# Building a nanobody against a HicA family toxin

An arginine on a helix, with an alanine on either side, is the landmark of this site on a bacterial addiction module toxin of the HicA family. Nearby lie a second helix, carrying a glutamine, an aspartate and a leucine, and some loops.

Target sequence: MSRLPRGLPAKKVVRALARAGFYVRRRRGGSHMILRRDQPYAQVVVPDHRSLDTGTLDNILEGAGLTIDQFLDLL

Starting nanobody (VHH): EVQLVESGGGLVQAGGSLGLSCSASGLTSNAIFMGWYRQAPGKQREFVARINLVGEAKYADTVKGRFTISRDNAKNTVYLQMNSLKPEDTAVYYCSSSYPRGLDYWGQGTLVTVSS

The two are predicted to dock like this:
Amino acid sequence: MSRLPRGLPAKKVVRALARAGFYVRRRRGGSHMILRRDQPYAQVVVPDHRSLDTGTLDNILEGAGLTIDQFLDLL
Amino acid sequence: EVQLVESGGGLVQAGGSLGLSCSASGLTSNAIFMGWYRQAPGKQREFVARINLVGEAKYADTVKGRFTISRDNAKNTVYLQMNSLKPEDTAVYYCSSSYPRGLDYWGQGTLVTVSS
Repeated sequence: MSRLPRGLPAKKVVRALARAGFYVRRRRGGSHMILRRDQPYAQVVVPDHRSLDTGTLDNILEGAGLTIDQFLDLL
Repeated sequence: EVQLVESGGGLVQAGGSLGLSCSASGLTSNAIFMGWYRQAPGKQREFVARINLVGEAKYADTVKGRFTISRDNAKNTVYLQMNSLKPEDTAVYYCSSSYPRGLDYWGQGTLVTVSS
């Protein structure tokens, strides 16, 4: 099983999610972005950090319904 | 029920062109990837081209520069324009789509025969 990329900036994650149909719905507390996909419905929270740990990334992908292979293809 | 239906296959002379299309039905959302694979007799199915939801494409080296993949999200349809065809391109071409949660669907295939 492939390892998740370490240290990805939130901007790259948001761009990959956009390629899967997500859009930024709003920011919360100035440090988190709320991303939503309408069909099929999903909502994930992406911390607006310069470097995301793999645990955080794994939770984002699970909520987005993306396999690691799908995500890597969207980077 | 999700169904992928390919069309456009046939017999073409080497150097010629052929366009394939594939429509997906049974789901209301667009696939995050749509693509084409092919299988020649006695060989393993091989990747041809894939396109993501925003229209960015990837190609196998063997078809790059000759084949163009595109999609129409309003129709949930993917296309493959094949130019400068060679006998080596002879295969059954399969449409594929990939959805969240690893849900992958395949069409039944359309035969492309390129005569020398």

Every structure and binding outcome here was computed, not measured. Numbering is sequential along each chain, not by an antibody scheme. Edits were always to the binder, each candidate building on the running best, initially the starting nanobody.

## 1. Positions 53 and 100

Changing leucine 53 to lysine and proline 100 to valine greatly worsened predicted affinity. In CDR2, Leu53 had grazed the target's Arg19, Ala20 and Gly21, while CDR3's Pro100 had rested on its Arg37, Pro40 and Gly65. No reliable pose emerged, so charge repulsion from Arg19 and lost loop rigidity remained guesses.

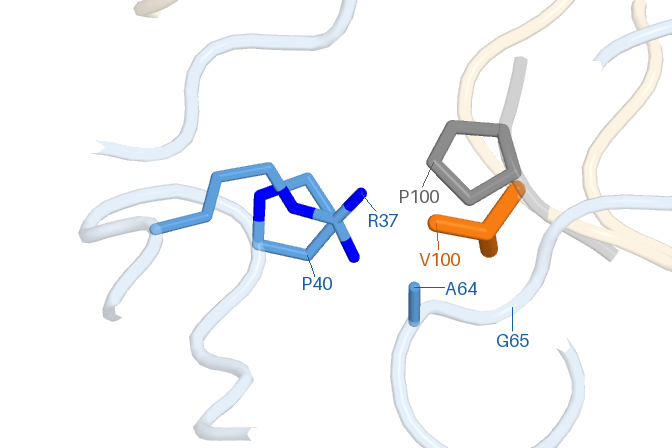
Proline 100 to valine near Arg37, Pro40 and Gly65, with the old side chain gray, the new one orange and target residues blue. Only one of the repeated predictions is pictured each time, with dashes for its possible hydrogen bonds; the text goes by what most predictions agree on, which may be fewer bonds.

## 2. Positions 33 and 52

Phenylalanine 33 to lysine with asparagine 52 to tryptophan impaired predicted binding. CDR1's Phe33 had covered the target's Gln70, Asp73 and Leu74, whereas lysine only brushed Asp73. Trp52 made far broader contact than asparagine and hydrogen-bonded to Asp73, but apparently could not compensate.

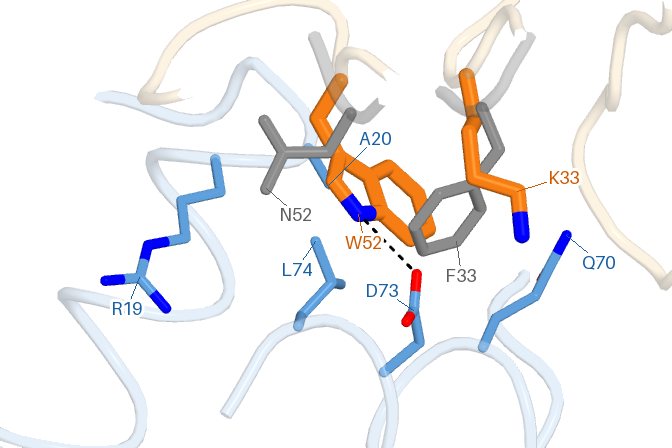
Asparagine 52 to tryptophan and phenylalanine 33 to lysine, near target Arg19, Asp73 and Leu74.

## 3. Positions 33 and 98

Phenylalanine 33 to isoleucine and serine 98 to threonine were predicted to leave a much poorer binder. Both original residues had touched the target's Gln70, Ser98 through a hydrogen bond. Branched replacements may have fitted badly, but there was no trustworthy pose to inspect.

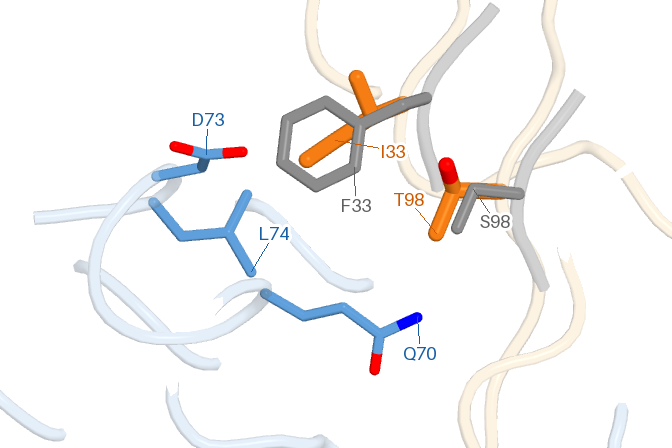
Phenylalanine 33 to isoleucine and serine 98 to threonine, by target Gln70, Asp73 and Leu74.

## 4. Positions 98, 100 and 101

With serine 98 to arginine, proline 100 to isoleucine and arginine 101 to lysine, the modelled interaction was disfavoured. Arg98 lost the hydrogen bond to the target's Gln70, and Ile100 lost contact with Arg37. Lys101 kept the backbone bond to Gly65 but dropped arginine's bond to the Glu62 backbone.

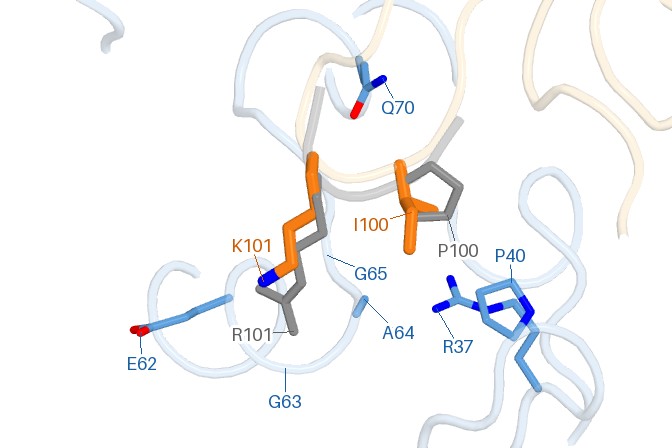
Proline 100 to isoleucine and arginine 101 to lysine, near target Arg37, Glu62 and Gly65.

## 5. Positions 33, 58 and 98

For phenylalanine 33 to tyrosine, lysine 58 to arginine and serine 98 to asparagine, predicted binding strength seemed lower than for the running best. The original residues had gripped the target helix around Gln70 and Asp73, with Lys58 supplying a salt bridge. The new pose was too uncertain to explain the loss.

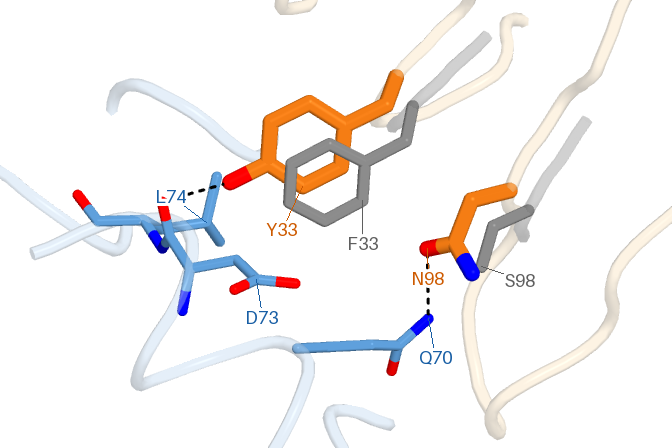
Phenylalanine 33 to tyrosine and serine 98 to asparagine, beside target Gln70, Asp73 and Leu74.

## 6. Positions 29, 54 and 56

The form with serine 29 to tyrosine, valine 54 to tryptophan and glutamate 56 to aspartate performed worse in the predictions. Tyr29 added contact with the target's Pro40, Trp54 added Ala18, and Asp56 kept the Arg19 salt bridge. However, CDR3 lost contacts with Glu62 and Gly65, suggesting that the extra bulk shifted the binder.

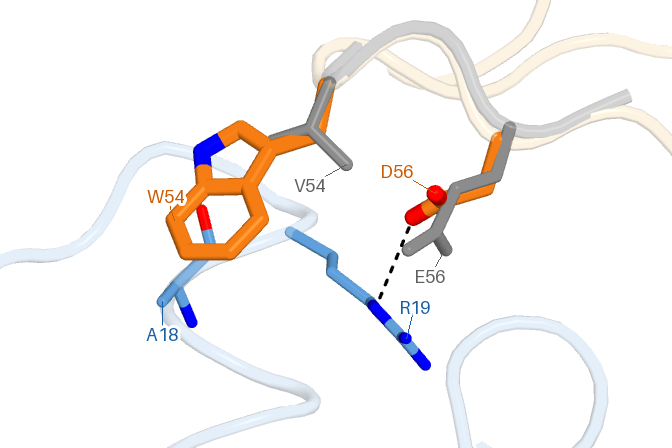
Valine 54 to tryptophan and glutamate 56 to aspartate, near target Ala18 and Arg19.

## 7. Positions 29 and 52

Serine 29 to isoleucine plus asparagine 52 to phenylalanine improved predicted affinity. Position 29 moved from the target's Gln39 to Pro40. Phe52 settled against Arg19 and Leu74, which asparagine had hardly reached, and a flat ring suits both arginine's face and leucine's hydrocarbon.

The binder's Leu53 gained a backbone bond to Arg19, and its Arg50 tightened on Asp73, although Lys58 and Ser98 lost polar contacts. Both edits were carried forward.

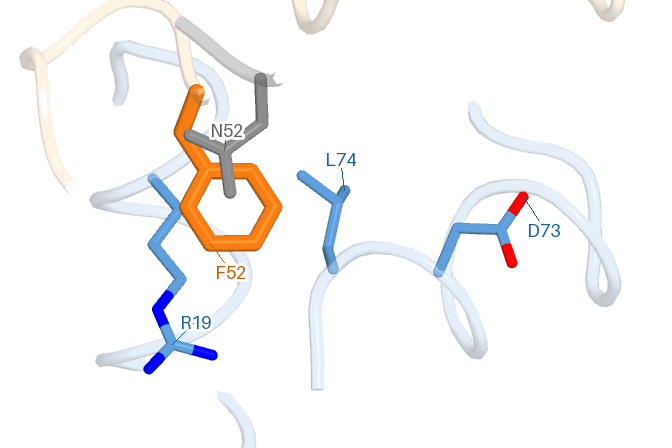
Asparagine 52 to phenylalanine among target Arg19, Asp73 and Leu74.

## 8. Positions 34 and 54

Methionine 34 to arginine with valine 54 to glutamate strengthened predicted binding. Neither residue at 34 touched the target consistently. Val54 now only skimmed the target's Ala18 and Arg19, whereas Glu54 lay against both and bonded to Arg19 backbone to backbone. The binder's Lys58 also no longer sat close to Arg19's like charge. An acid plausibly suited this basic patch, and both edits were kept.

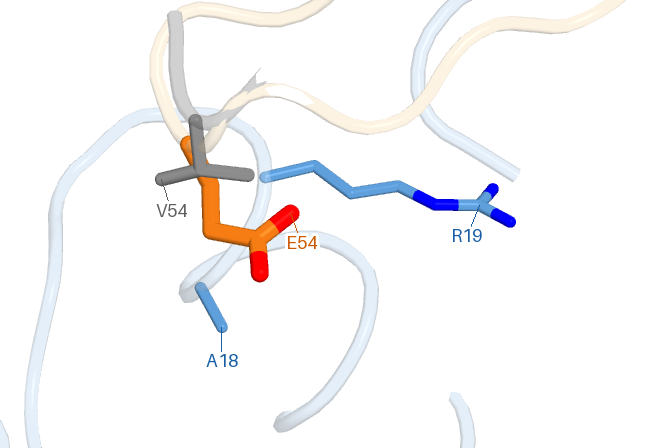
Valine 54 to glutamate beside target Ala18 and Arg19.

## 9. Positions 30 and 56

Asparagine 30 to serine and glutamate 56 to aspartate were predicted to leave binding about unchanged. Position 30 made no lasting contact either way. Glu56 had bridged the target's Arg15 and Arg19, while the shorter aspartate bridged only Arg19 but also leaned on it. The running best stayed.

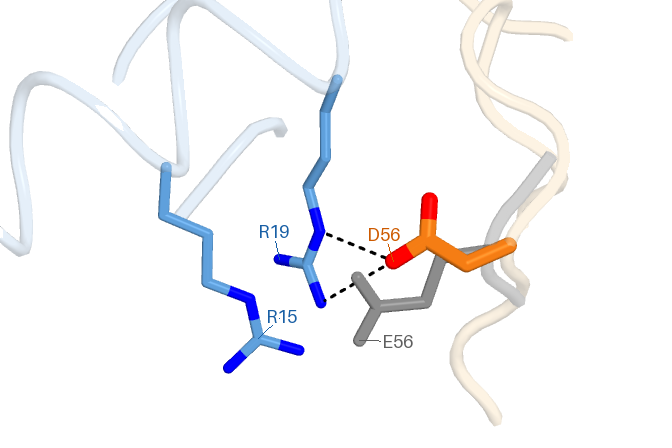
Glutamate 56 to aspartate facing target Arg15 and Arg19.

## 10. Positions 52 and 56

With phenylalanine 52 to asparagine and glutamate 56 to aspartate, the computed interaction was strongly disfavoured. Asn52 scarcely met the target's Arg19 and Leu74, and binder residues 53 and 54 lost their backbone bonds to Arg19. Asp56 again missed Arg15, but candidate 9 had tolerated that, implicating the missing ring.

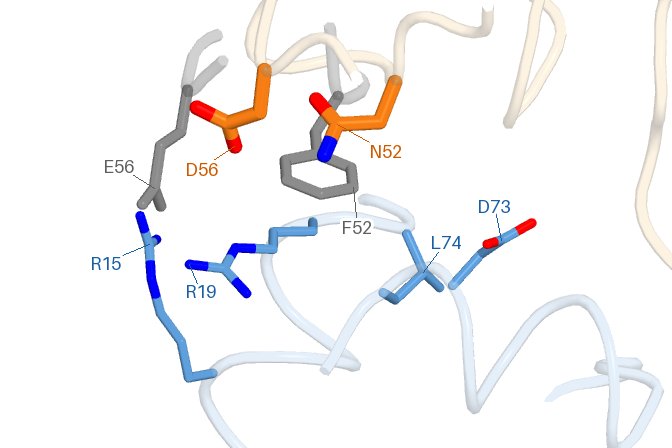
Phenylalanine 52 to asparagine and glutamate 56 to aspartate, near target Arg15, Arg19 and Leu74.

## 11. Positions 52, 54 and 100

For phenylalanine 52 to serine, glutamate 54 to leucine and proline 100 to isoleucine, predicted binding strength seemed far lower. Ser52 made little contact with the target's Arg19 and Leu74, Leu54 lacked the backbone bond to Arg19, and the binder's Glu56 lost both salt bridges. Ile100 still touched Pro40, so the visible damage centred on CDR2.

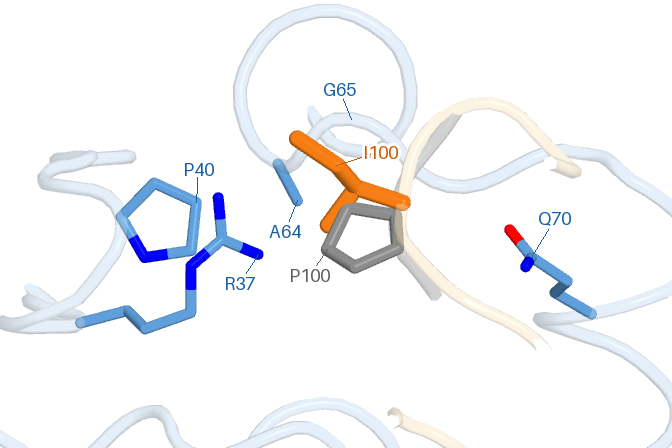
Proline 100 to isoleucine near target Arg37, Pro40 and Gly65.

## 12. Positions 32, 52 and 53

The form with isoleucine 32 to valine, phenylalanine 52 to tyrosine and leucine 53 to aspartate performed worse computationally. Val32 exchanged the target's Gln70 for Leu66 and Leu74. Tyr52 kept the ring contacts and added a bond to the Asp73 backbone. Asp53 retained its backbone bond but left Ala20 and Gly21, a small surface probably better suited to a nonpolar partner.

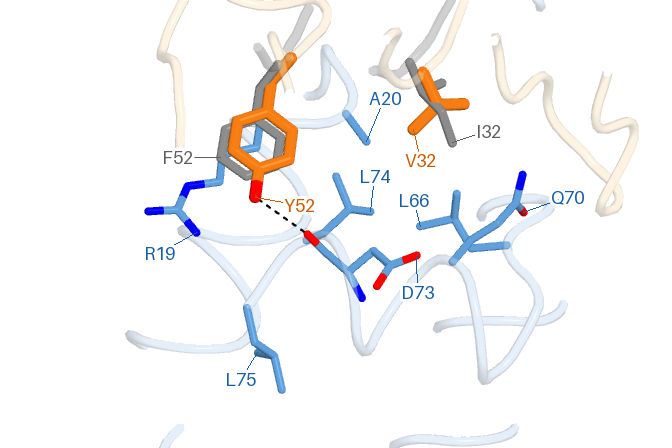
Isoleucine 32 to valine and phenylalanine 52 to tyrosine, around target Arg19, Ala20 and Leu74.

## 13. Positions 32, 98 and 102

Isoleucine 32 to leucine, serine 98 to histidine and glycine 102 to isoleucine sharply worsened predicted affinity. Leu32 traded the target's Gln70 for Leu66, and His98 remained marginal. Ile102 met Thr67 but lost glycine's backbone bond to Gln70. CDR2's backbone bonds to Arg19 vanished too, suggesting a wider displacement.

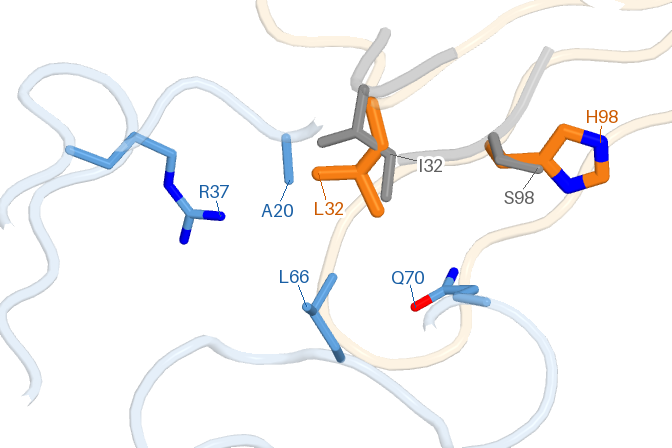
Isoleucine 32 to leucine and serine 98 to histidine, near target Ala20, Leu66 and Gln70.

## 14. Positions 33 and 99

Phenylalanine 33 to tryptophan with tyrosine 99 to leucine weakened predicted binding. Leu99 preserved the backbone bond to the target's Gln70. Trp33, although larger, kept only Asp73 of phenylalanine's three partners, so ring shape seemed to matter more than area.

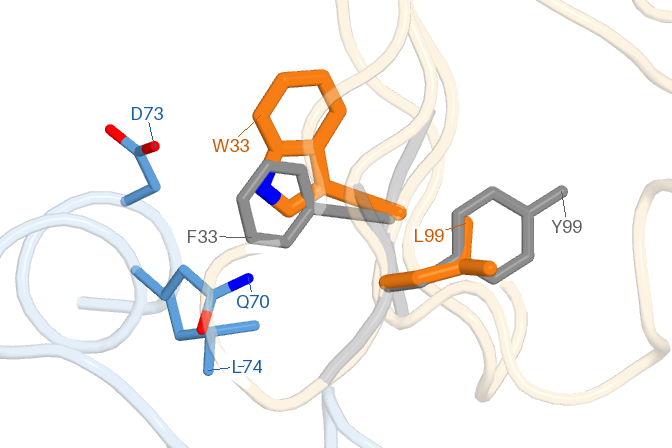
Phenylalanine 33 to tryptophan and tyrosine 99 to leucine, by target Gln70, Asp73 and Leu74.

## 15. Positions 30, 53 and 56

Asparagine 30 to serine, leucine 53 to phenylalanine and glutamate 56 to aspartate were predicted to make a better binder. Candidate 9 had shown the edits at 30 and 56 to be roughly neutral, pointing to Phe53. It kept leucine's contacts with the target's Arg19, Ala20 and Gly21, perhaps covering them more snugly. Ser30 stayed off the interface, Asp56 now bridged both Arg15 and Arg19, and Pro100 regained Arg37. All three edits were carried forward.

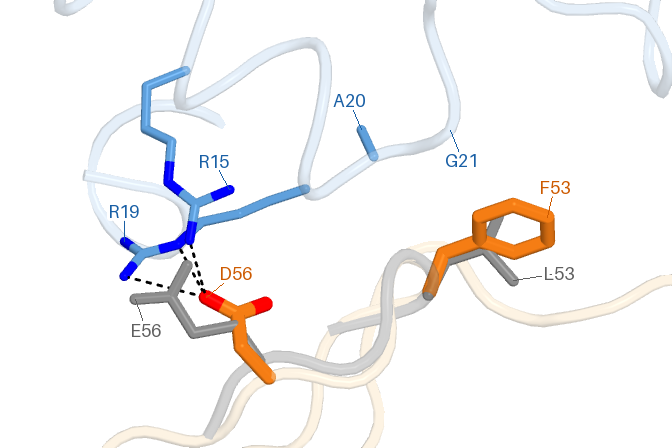
Leucine 53 to phenylalanine and glutamate 56 to aspartate, near target Arg15, Arg19, Ala20 and Gly21.

## 16. Positions 98, 102 and 103

With serine 98 to aspartate, glycine 102 to alanine and leucine 103 to valine, the modelled interaction was disfavoured. Positions 98 and 103 only grazed the target's Gln70, before and after. Ala102 lost the backbone bond to it, as isoleucine had, hinting that this loop needed glycine's compactness or flexibility.

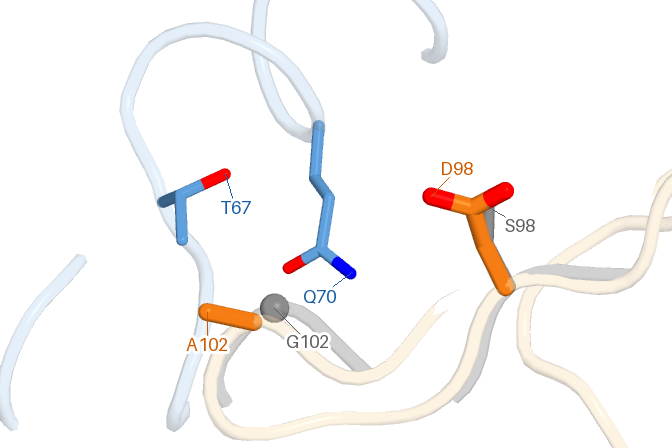
Glycine 102 to alanine and serine 98 to aspartate, beside target Thr67 and Gln70.

## 17. Positions 33 and 100

For phenylalanine 33 to leucine and proline 100 to lysine, predicted binding strength seemed much lower. Leu33 no longer reached the target's Gln70, and Lys100 left Arg37 and Pro40, possibly repelled by the arginine. The binder's Arg101 found new contacts, but Arg50, Glu54 and Gly102 each lost a hydrogen bond.

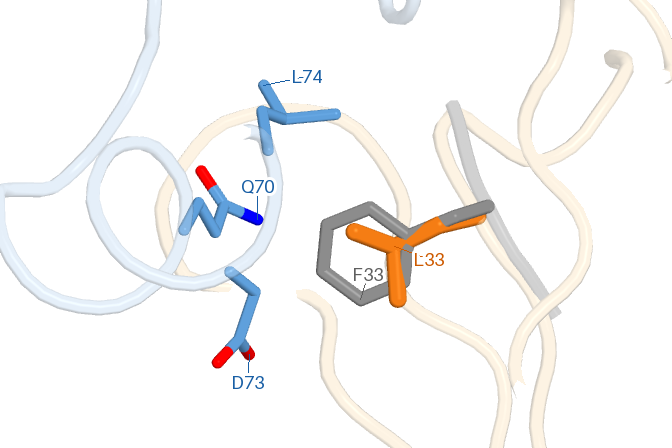
Phenylalanine 33 to leucine near target Gln70, Asp73 and Leu74.

## What this target wants

Candidate 15 was the overall best, with a confidently modelled interface and far better predicted binding than the start. It had accumulated Ile29, Ser30, Arg34, Phe52, Phe53, Glu54 and Asp56.

Final sequence: EVQLVESGGGLVQAGGSLGLSCSASGLTISAIFRGWYRQAPGKQREFVARIFFEGDAKYADTVKGRFTISRDNAKNTVYLQMNSLKPEDTAVYYCSSSYPRGLDYWGQGTLVTVSS

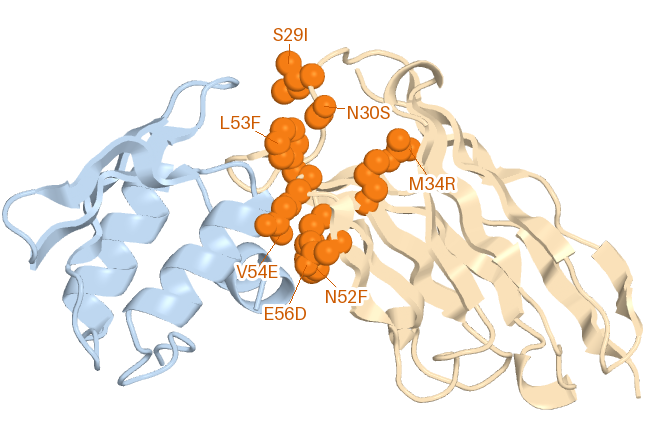
The final complex, with the target pale blue, the binder pale orange and side chains that differ from the start as orange spheres.

The predictions favoured a CDR2 that surrounded the target's Arg19: phenylalanine at 52 spanning to Leu74, phenylalanine at 53 over Ala20 and Gly21, and acids at 54 and 56 pairing with Arg15 and, from 56, Arg19. On the other helix, they favoured keeping the binder's Ile32 and Phe33 against Gln70, and Arg50 paired with Asp73. In CDR3, they favoured Pro100 against the target's Arg37 and Pro40, Arg101 along Gly65, and backbone bonds to Gln70 from Tyr99 and Gly102.

They disfavoured small polar residues at 52, charge at 53, and replacing Phe33, Pro100 or Gly102. Because edits always came in groups, these preferences for individual positions remain inferences.